The target was a DUF3630 family protein.

Target sequence: MEQFVVRSAVASSDRPTLKFLGDHRAPGFPGVLAILEGRLSGFRTSGSWPAPDDFLWTCSYDGGSFELSDDWGGLFILPLSAAERVLDEVSEALVASGSFERTTEND

Starting minibinder sequence: SLSKKEKKKIMAAIKKAVRKANKEADRKGLSEKESEKLRAEALRKLFKKYGADAVVEAMADYVKQYRRAARYPKKILNLLKKLREELEQ

Co-folded model of the target and the binder:
């Protein structure tokens, strides 16, 4: 069971985000795009921006749009529109898949 | 200025140091504030190895080259600049 946290704009440089914990590049890490494609109505990827070691997918679905950012800082969902709805529905999809749980960060 | 080969070597070291710190922070469930402390500690070691100006130059060139996908790298560049200023005090 992998974990993620949701960070408010106050906690994460003025952007609300979802951050996956653990080693997202390890074998056996759940396929986030496949989960979201299977659970979010109207899901599609509309573009990508590769860099060395890093990759950014632009995604949309009926509830809004977001980026899935795979970079050397980690794996993130970065809302582009309707941030509260996007984070809520992506969180619900990830939890419903049985592969992820939402948690909180320690200090 | 640094050669292309030297910038590539320094960039690989920066990526490795930051990824290792982030893995440790994730394993311990650390806040972003505490995670930044781990990254800063690792990056200060690179200043000793390569020189602060060289590390900042390599990172700045990386950010410039990959501007669209440079959100996290820009964050690290800003941290590196802050750490360099602390050395100059």
């Amino acid at each position: 069971m992998e974990q993620f946290v949701v960070r408010s704009a106050v906690a994460s440089s003025d952007r609300p985000t979802l951050k996956f914990l653990g080693d997202h590049r390890a074998p056996g890490f759940p396929g986030v795009l496949a989960i979201l494609e299977g659970r979010l109505s109207g899901f599609r990827t509309s573009g990508s921006w590769p860099a060395p070691d890093d990759f950014l997918w632009t995604c949309s679905y009926d509830g809004g749009s977001f980026e899935l950012s795979d970079d050397w800082g980690g794996l993130f969902i970065l809302p582009l529109s309707a941030a509260e709805r996007v984070l809520d529905e992506v969180s619900e999809a990830l939890v419903a898949s049985g592969s992820f749980e939402r948690t909180t960060e320690n200090d | 200025s640094l050669s292309k080969k030297e910038k590539k070597k320094i960039m690989a070291a920066i990526k490795k140091a930051v990824r290792k710190a982030n893995k440790e922070a994730d394993r311990k469930g650390l806040s972003e504030k505490e995670s930044e402390k781990l990254r800063a500690e690792a990056l200060r070691k690179l200043f000793k190895k390569y020189g602060a100006d060289a590390v900042v130059e390599a990172m700045a060139d990386y950010v410039k080259q990959y501007r669209r996908a440079a959100r996290y790298p820009k964050k690290i560049l800003n941290l590196l600049k802050k750490l360099r200023e602390e050395l100059e005090q």

Binding was never measured; every structure and outcome described here came from computational prediction.

The first trial made the replacement D26→V in helix 1 of the binder, and it ranked worse than the starting design, which served as the baseline. Neither version could be placed on the target with confidence, so no contact explained the difference. Valine is branched near the backbone and generally a modest helix former, and here it also removed a charge. The baseline was unchanged.

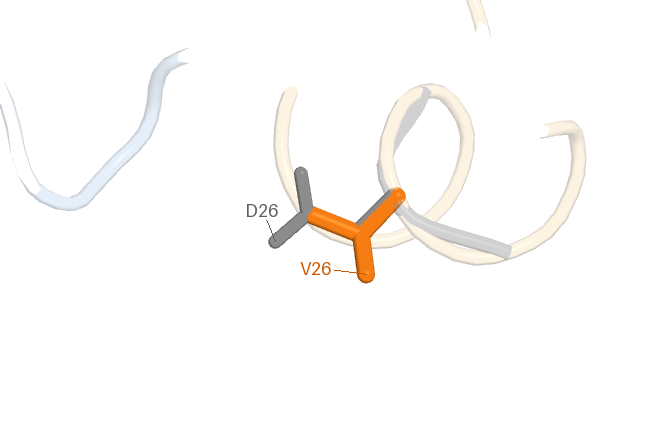
D26→V, with the old binder laid onto the new pose, the old side chain in gray and the new one in orange; target residues, blue in the close-ups, are too distant to appear here. Dashes in these pictures mark polar contacts in a single prediction; the text counts only contacts that most of the models share.

Trial 2 combined V18→T + E32→M + Y62→F + R71→L and was predicted to be harmful. The set added a hydroxyl to helix 1, took one from helix 3, and exchanged charged residues in helix 2 and a loop for hydrophobic ones. The binder's position remained uncertain, and the loss could not be assigned to any one replacement. None was kept.

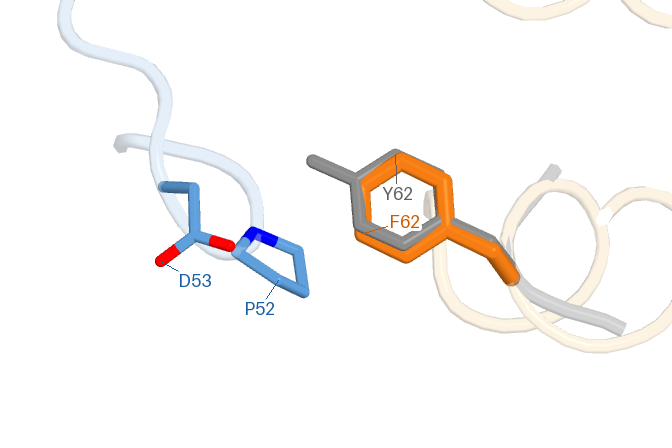
Y62→F beside target P52 and D53, with the old binder superposed on the new pose.

With K8→R + M11→I + R68→Y, trial 3 ranked about level with the baseline. The two replacements in helix 1 were conservative, preserving a positive charge and a hydrophobic side chain, while the third put an aromatic ring into a loop. No reliable binding mode emerged, and the starting design was retained.

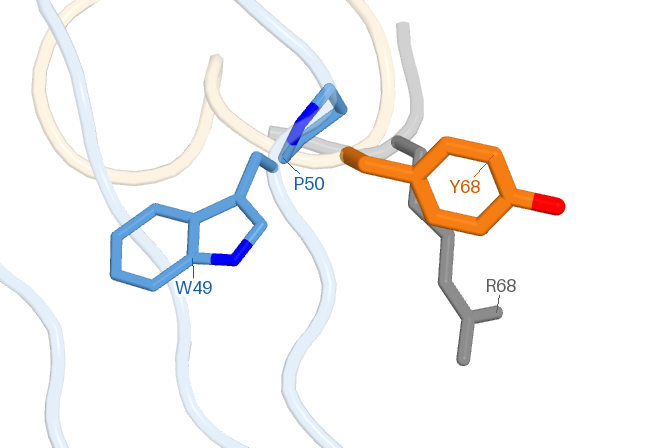
R68→Y with target W49 and P50.

Trial 4, P73→L in helix 4, ranked worse. Leucine kept the position nonpolar but released the restraint that the proline ring places on the backbone. That restraint may have been useful, although there were no trustworthy contacts against which to check the idea. Proline stayed.

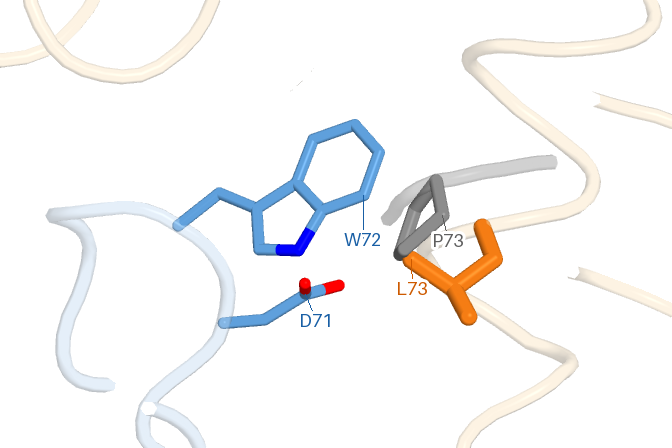
P73→L with target D71 and W72.

In trial 5, D26→Y + L30→A + Y72→P + I76→M was predicted to be harmful. It placed a bulky ring on helix 1, shortened a hydrophobic loop residue, and altered helix 4 twice, leaving two prolines in succession. The complex was again too uncertain to interpret, and the set was dropped.

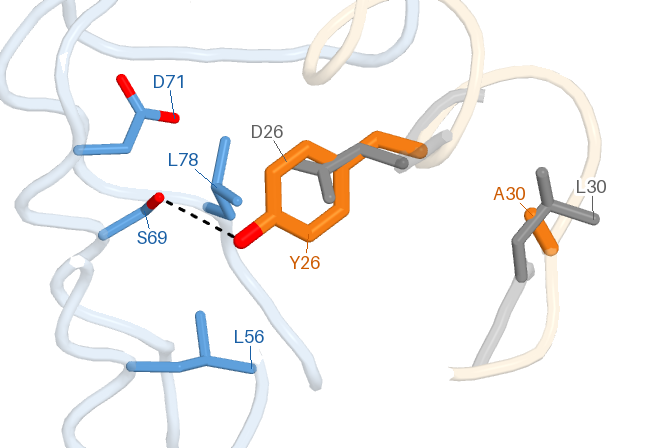
D26→Y + L30→A with target L56, S69, D71 and L78, the old binder overlaid on the new pose.

Trial 6 introduced Y62→H + A69→G + R71→K, and the design ranked worse. Helix 3 received a smaller, more polar ring, while the following loop received a flexible glycine and a different basic side chain. Extra flexibility can make a loop costlier to order, but with no settled placement the cause remained open. The baseline stood.

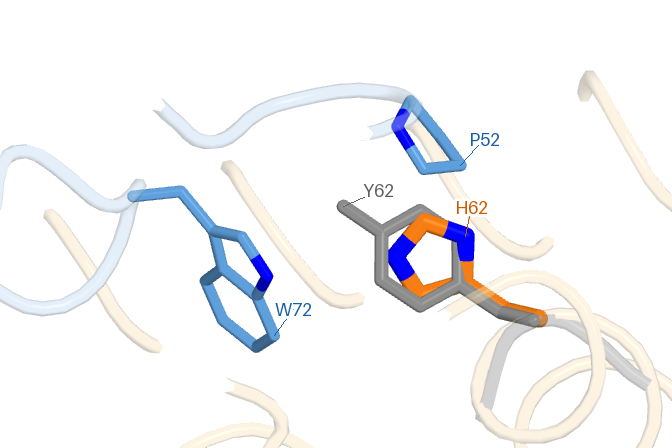
Y62→H near target P52 and W72, with the old binder aligned to the new pose.

The single replacement I76→F, in trial 7, also ranked worse and was discarded. It exchanged a branched aliphatic side chain in helix 4 for a larger aromatic one. The added hydrophobic surface did not give the binder a definite site, and contacts offered no explanation.

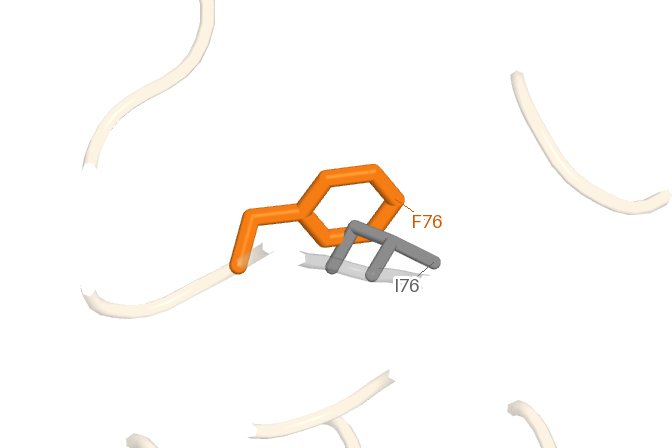
I76→F, with the old binder laid onto the new pose and no target residue near enough to draw.

Trial 8 made the replacement Y72→M in helix 4 and ranked far better. The binder now took up a confident position, with its M72 packed against target W72 and its backbone at that residue hydrogen-bonded to target D71. Methionine is nonpolar and flexible, and it plausibly fitted against the broad tryptophan ring without having to accommodate a hydroxyl, as tyrosine would. The proline tried here in trial 5 was also nonpolar, but it was short, restricted the backbone and came with other changes. The M72 design became the baseline.

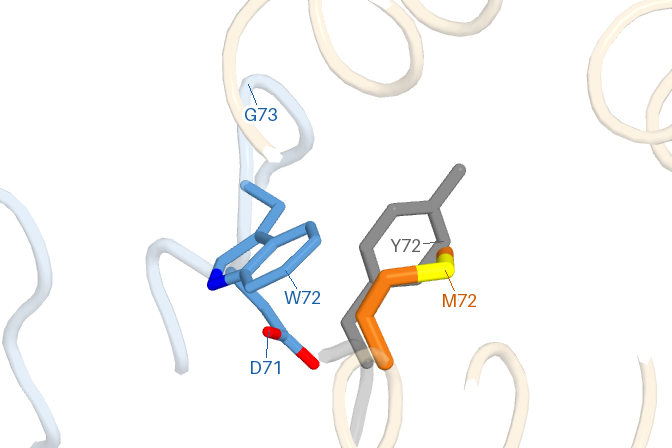
Y72→M with target D71, W72 and G73.

In trial 9, the neighbouring replacement P73→I ranked far worse. Binder P73 had rested against target W72, and with isoleucine the whole binder lost its defined placement. Since both leucine and isoleucine had now fared poorly, hydrophobicity alone seemed insufficient. The compact proline ring, or the backbone shape it imposed beside binder M72, probably mattered, and it was retained.

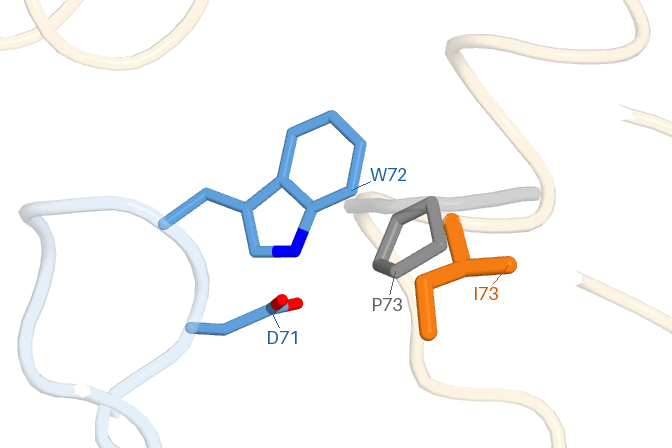
P73→I beside target D71 and W72.

Trial 10, G29→K in the loop after helix 1, was predicted to be helpful. Glycine had offered only a main-chain hydrogen bond to the backbone of target N106. Lysine preserved that bond, formed another with target Q3 and lay against target L21, although binder S31 lost its own backbone bond to target N106. The gain probably reflected the two parts of lysine, a hydrocarbon stem suited to leucine and a terminal amine suited to a polar partner. K29 was carried forward.

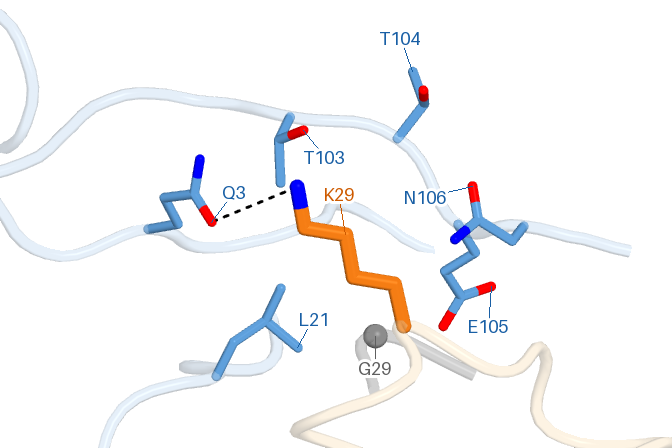
G29→K with target Q3, L21 and T103 to N106.

The loop replacement R71→Q, in trial 11, was predicted to be harmless but brought no gain. Like arginine, glutamine packed against target L78 and made a hydrogen bond from its backbone to target D71. It also removed a positive charge from the vicinity of target R15, and binder R68 gained a contact with target F55. Relieving the apparent repulsion seemed to count for little, and the baseline kept R71.

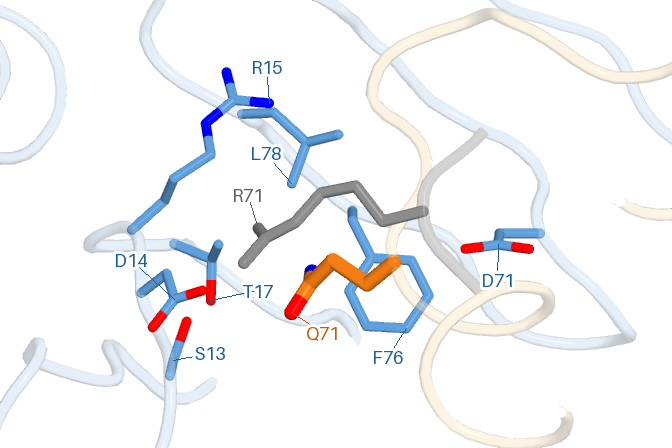
R71→Q among target residues including R15, D71 and L78.

Trial 12 combined L30→R + E32→D + E34→Q + S35→Y and ranked far worse. In the binder's first loop, position 30 lost its backbone hydrogen bond to target R7, and the new arginine only grazed the surface. In helix 2, D32 preserved the salt bridge to target R7 but lay near the like charge of target E105, whereas E32 had lain near target D14. Binder Q34 made no lasting contact, and Y35 gained packing against target K19. New contacts from binder Y62 to target W72 and from binder M72 to target D71 did not compensate. Disturbance around target R7 was a plausible cause, though no replacement was isolated, and all four were rejected.

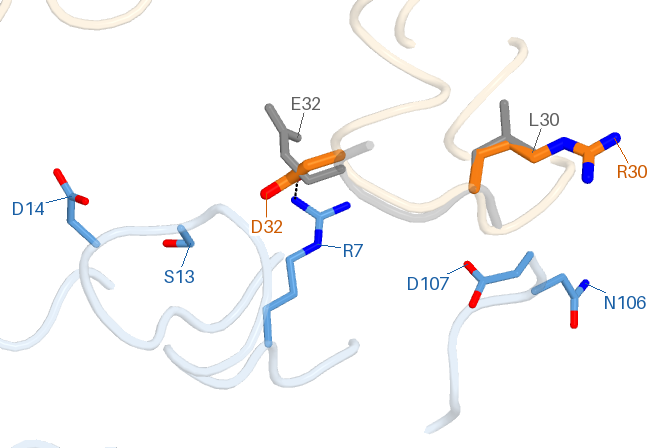
L30→R + E32→D with target R7, S13, D14, N106 and D107.

With P73→H, trial 13 ranked worse. Histidine still packed against target W72 and even added a hydrogen bond to it, but binder Y62 lost its contact with the same tryptophan. A local gain thus appeared to come at the expense of the surrounding packing. This was consistent with proline shaping the start of helix 4 in a way that none of its three substitutes reproduced, and the baseline was left as it was.

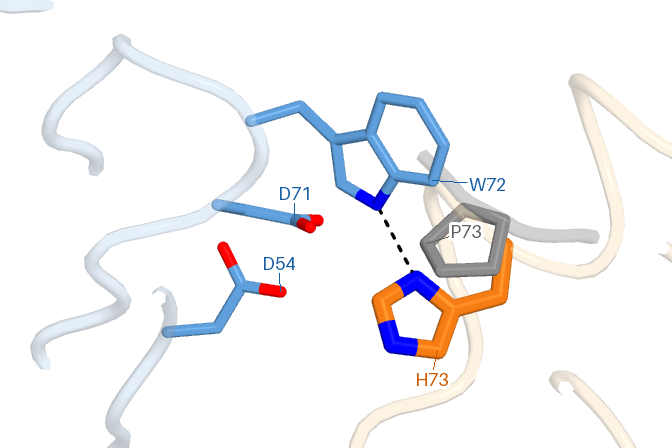
P73→H with target D54, D71 and W72.

Trial 14 made the replacement E32→Q in helix 2, which was predicted to be harmful. Glutamine stayed against target R7 but could not form the salt bridge that glutamate had made. The like-charge pairing with target D14 disappeared, binder R19 gained a contact with target D53, and binder S31 recovered its backbone bond to target N106, yet these changes were not enough. Because the two side chains are almost the same size, the result suggested that the negative charge facing target R7 was itself valuable. E32 was kept.

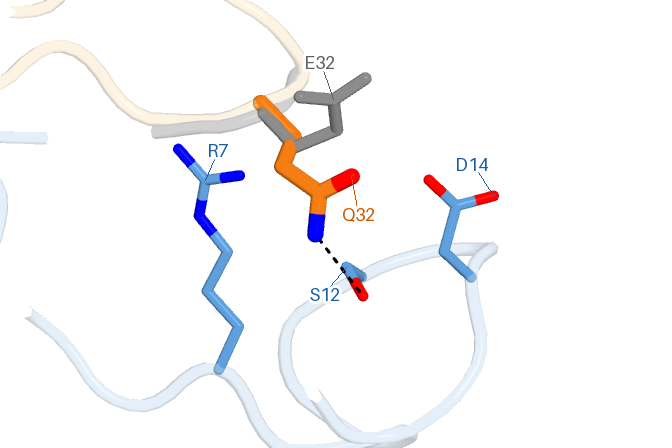
E32→Q with target R7, S12 and D14.

In trial 15, D26→E ranked far worse. Aspartate in helix 1 had formed a salt bridge with target K19 while packing against target L21. Glutamate kept the bridge and reached the backbone of target G22 with a hydrogen bond, but gave up the leucine contact. Binder K29 also came away from target L21, and binder N22 lost its hydrogen bond to the backbone of target W72, although binder S31 regained its bond to target N106. One extra methylene group seemed enough to unsettle this edge of the interface even with the charge conserved. The replacement was not adopted.

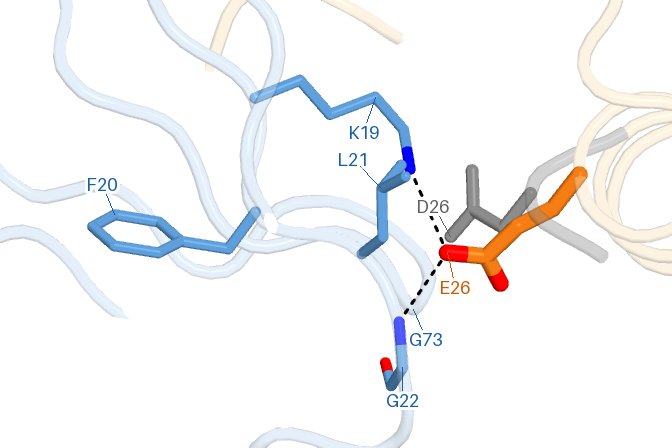
D26→E with target K19, F20, L21, G22 and G73.

Trial 16, D26→E + K29→P + M72→Q, ranked far worse as well. The binder no longer had a dependable position, so the former contacts of these residues with target K19, L21, Q3, N106, D71 and W72 could not be followed. Proline would have stiffened the first loop and removed its backbone NH at position 29, and glutamine would have offered a polar amide where methionine had met the tryptophan. However, D26→E had been very harmful alone, so the share of the other two was unknown. The baseline again stood.

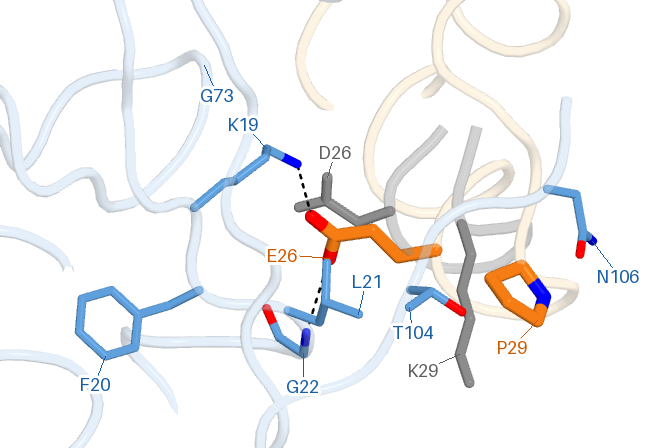
D26→E + K29→P with target residues including K19, L21, T104 and N106.

The set L30→F + A70→L + M72→F, in trial 17, left the ranking essentially unchanged. Binder F72 packed against target W72 and G73 but lacked the backbone bond to target D71. Binder F30 lost the bond to target R7, and L70 merely brushed target P50, much as alanine had brushed target D71. Elsewhere, binder N22 moved its hydrogen bond from the backbone of target W72 to that of G73, binder D26 bonded to the backbone of target G22, and binder Y66 met target P50, while binder K29 lost its contacts with target Q3 and L21. Gains and losses may have cancelled. An aromatic ring at binder position 72 was tolerated in this company, which suggested that ring size alone had not been the difficulty with tyrosine. The set was not carried forward.

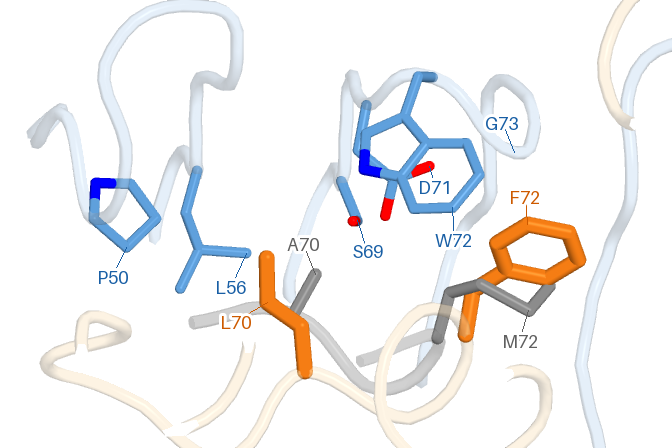
A70→L + M72→F with target P50, L56, S69, D71, W72 and G73.

Trial 18 introduced I14→Q + A60→E + A70→R, and the design ranked better. Where the loop alanine had scarcely reached target D71, binder R70 packed against target P50, L56 and D71 and formed a salt bridge with target E67. Arginine suits such a mixed patch because its long stem can cross nonpolar surface while its tip pairs with an acid. In helix 1, Q14 kept only a glancing contact with target W72, against which isoleucine had packed, and position 60 in helix 3 had no persistent target contact before or after. The contacts made R70 a plausible contributor, but its effect was not tested separately. All three replacements entered the baseline.

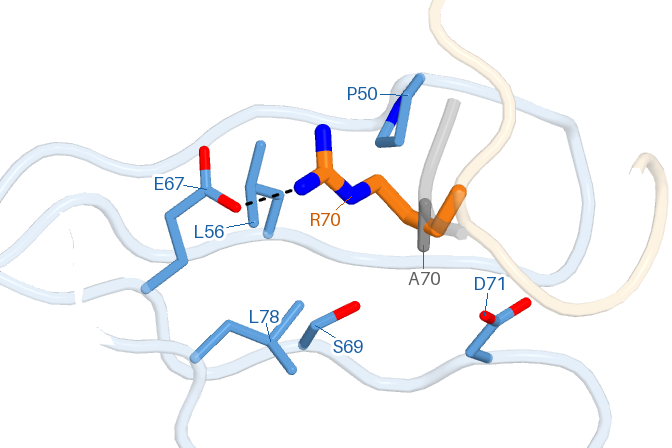
A70→R with target P50, L56, E67, S69, D71 and L78.

In trial 19, D26→N + R67→P + A69→R + R71→A was predicted to be helpful. Binder N26 exchanged the salt bridge with target K19 for a hydrogen bond and packed against both K19 and L21 of the target. Set beside the glutamate result, this suggested that a short polar side chain mattered more here than a charge. In the binder's second loop, position 67 remained without a stable target contact, R69 came near the like charge of target R15, and A71 gave up the backbone bond to target D71 and the packing against target L78. Binder R70 left target P50, while binder K15 gained packing against target D53. Several of these changes looked unfavorable, so the contacts did not fully explain the improvement, which belonged to the set as a whole. All four were kept.

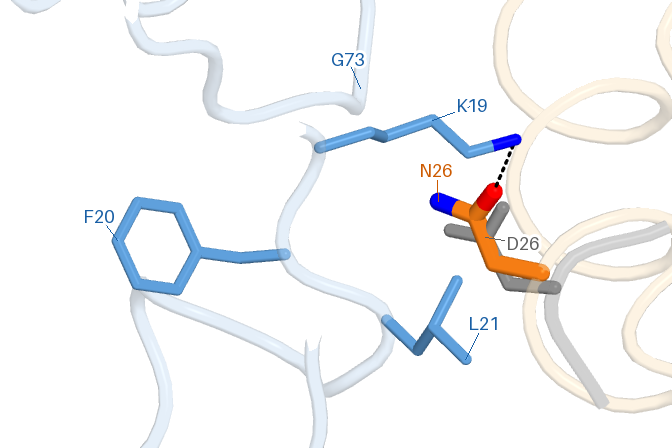
D26→N with target K19, F20, L21 and G73.

The design from trial 19 was the best overall and ranked far better than the start, with a confidently predicted interface. It carried I14→Q + D26→N + G29→K + A60→E + R67→P + A69→R + A70→R + R71→A + Y72→M.

Final sequence: SLSKKEKKKIMAAQKKAVRKANKEANRKKLSEKESEKLRAEALRKLFKKYGADAVVEAMEDYVKQYPRRRAMPKKILNLLKKLREELEQ

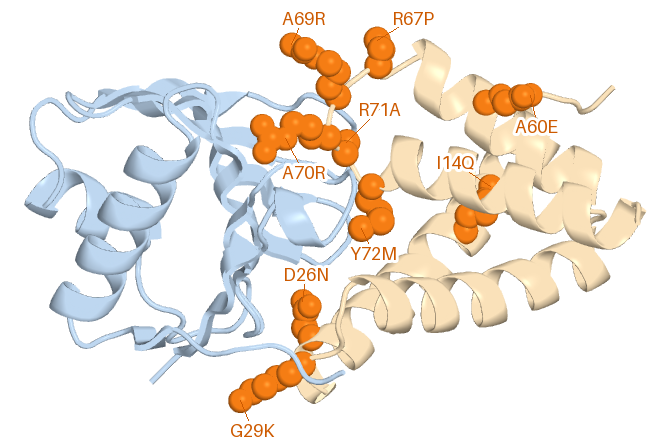
The whole final complex, with the target in pale blue, the binder in pale orange and the side chains that differ from the start as orange spheres.

Taken together, the predictions favored a binder that enclosed target W72 in largely nonpolar surface. Binder M11, V18, M59, Y62, M72 and P73 supplied it, along with the long side chains of K15 and R19, while N22 hydrogen-bonded to the tryptophan's backbone. The clearest preferences were for methionine at binder position 72, with phenylalanine tolerated in one combination, and for proline at 73. A second group of contacts called for a short polar residue at binder position 26 against target K19 and L21, a lysine at 29 lying against target L21 with its backbone paired to target N106, and a glutamate at 32 facing target R7. In the final model, salt bridges from binder K15 and R68 to target D53 and D54 extended the interface, as did binder Y66 against target A51 and P52 and binder R70 against target L78 and P79, although none of these was tested alone.

The predictions disfavored replacing binder P73, lengthening the side chain at 26, neutralizing E32, and remodelling positions 30 to 35 together. Binder R71 appeared dispensable, and a like charge near target R15 was tolerated. An added hydrogen bond did not make a replacement favorable when existing packing against target W72 or L21 was lost with it.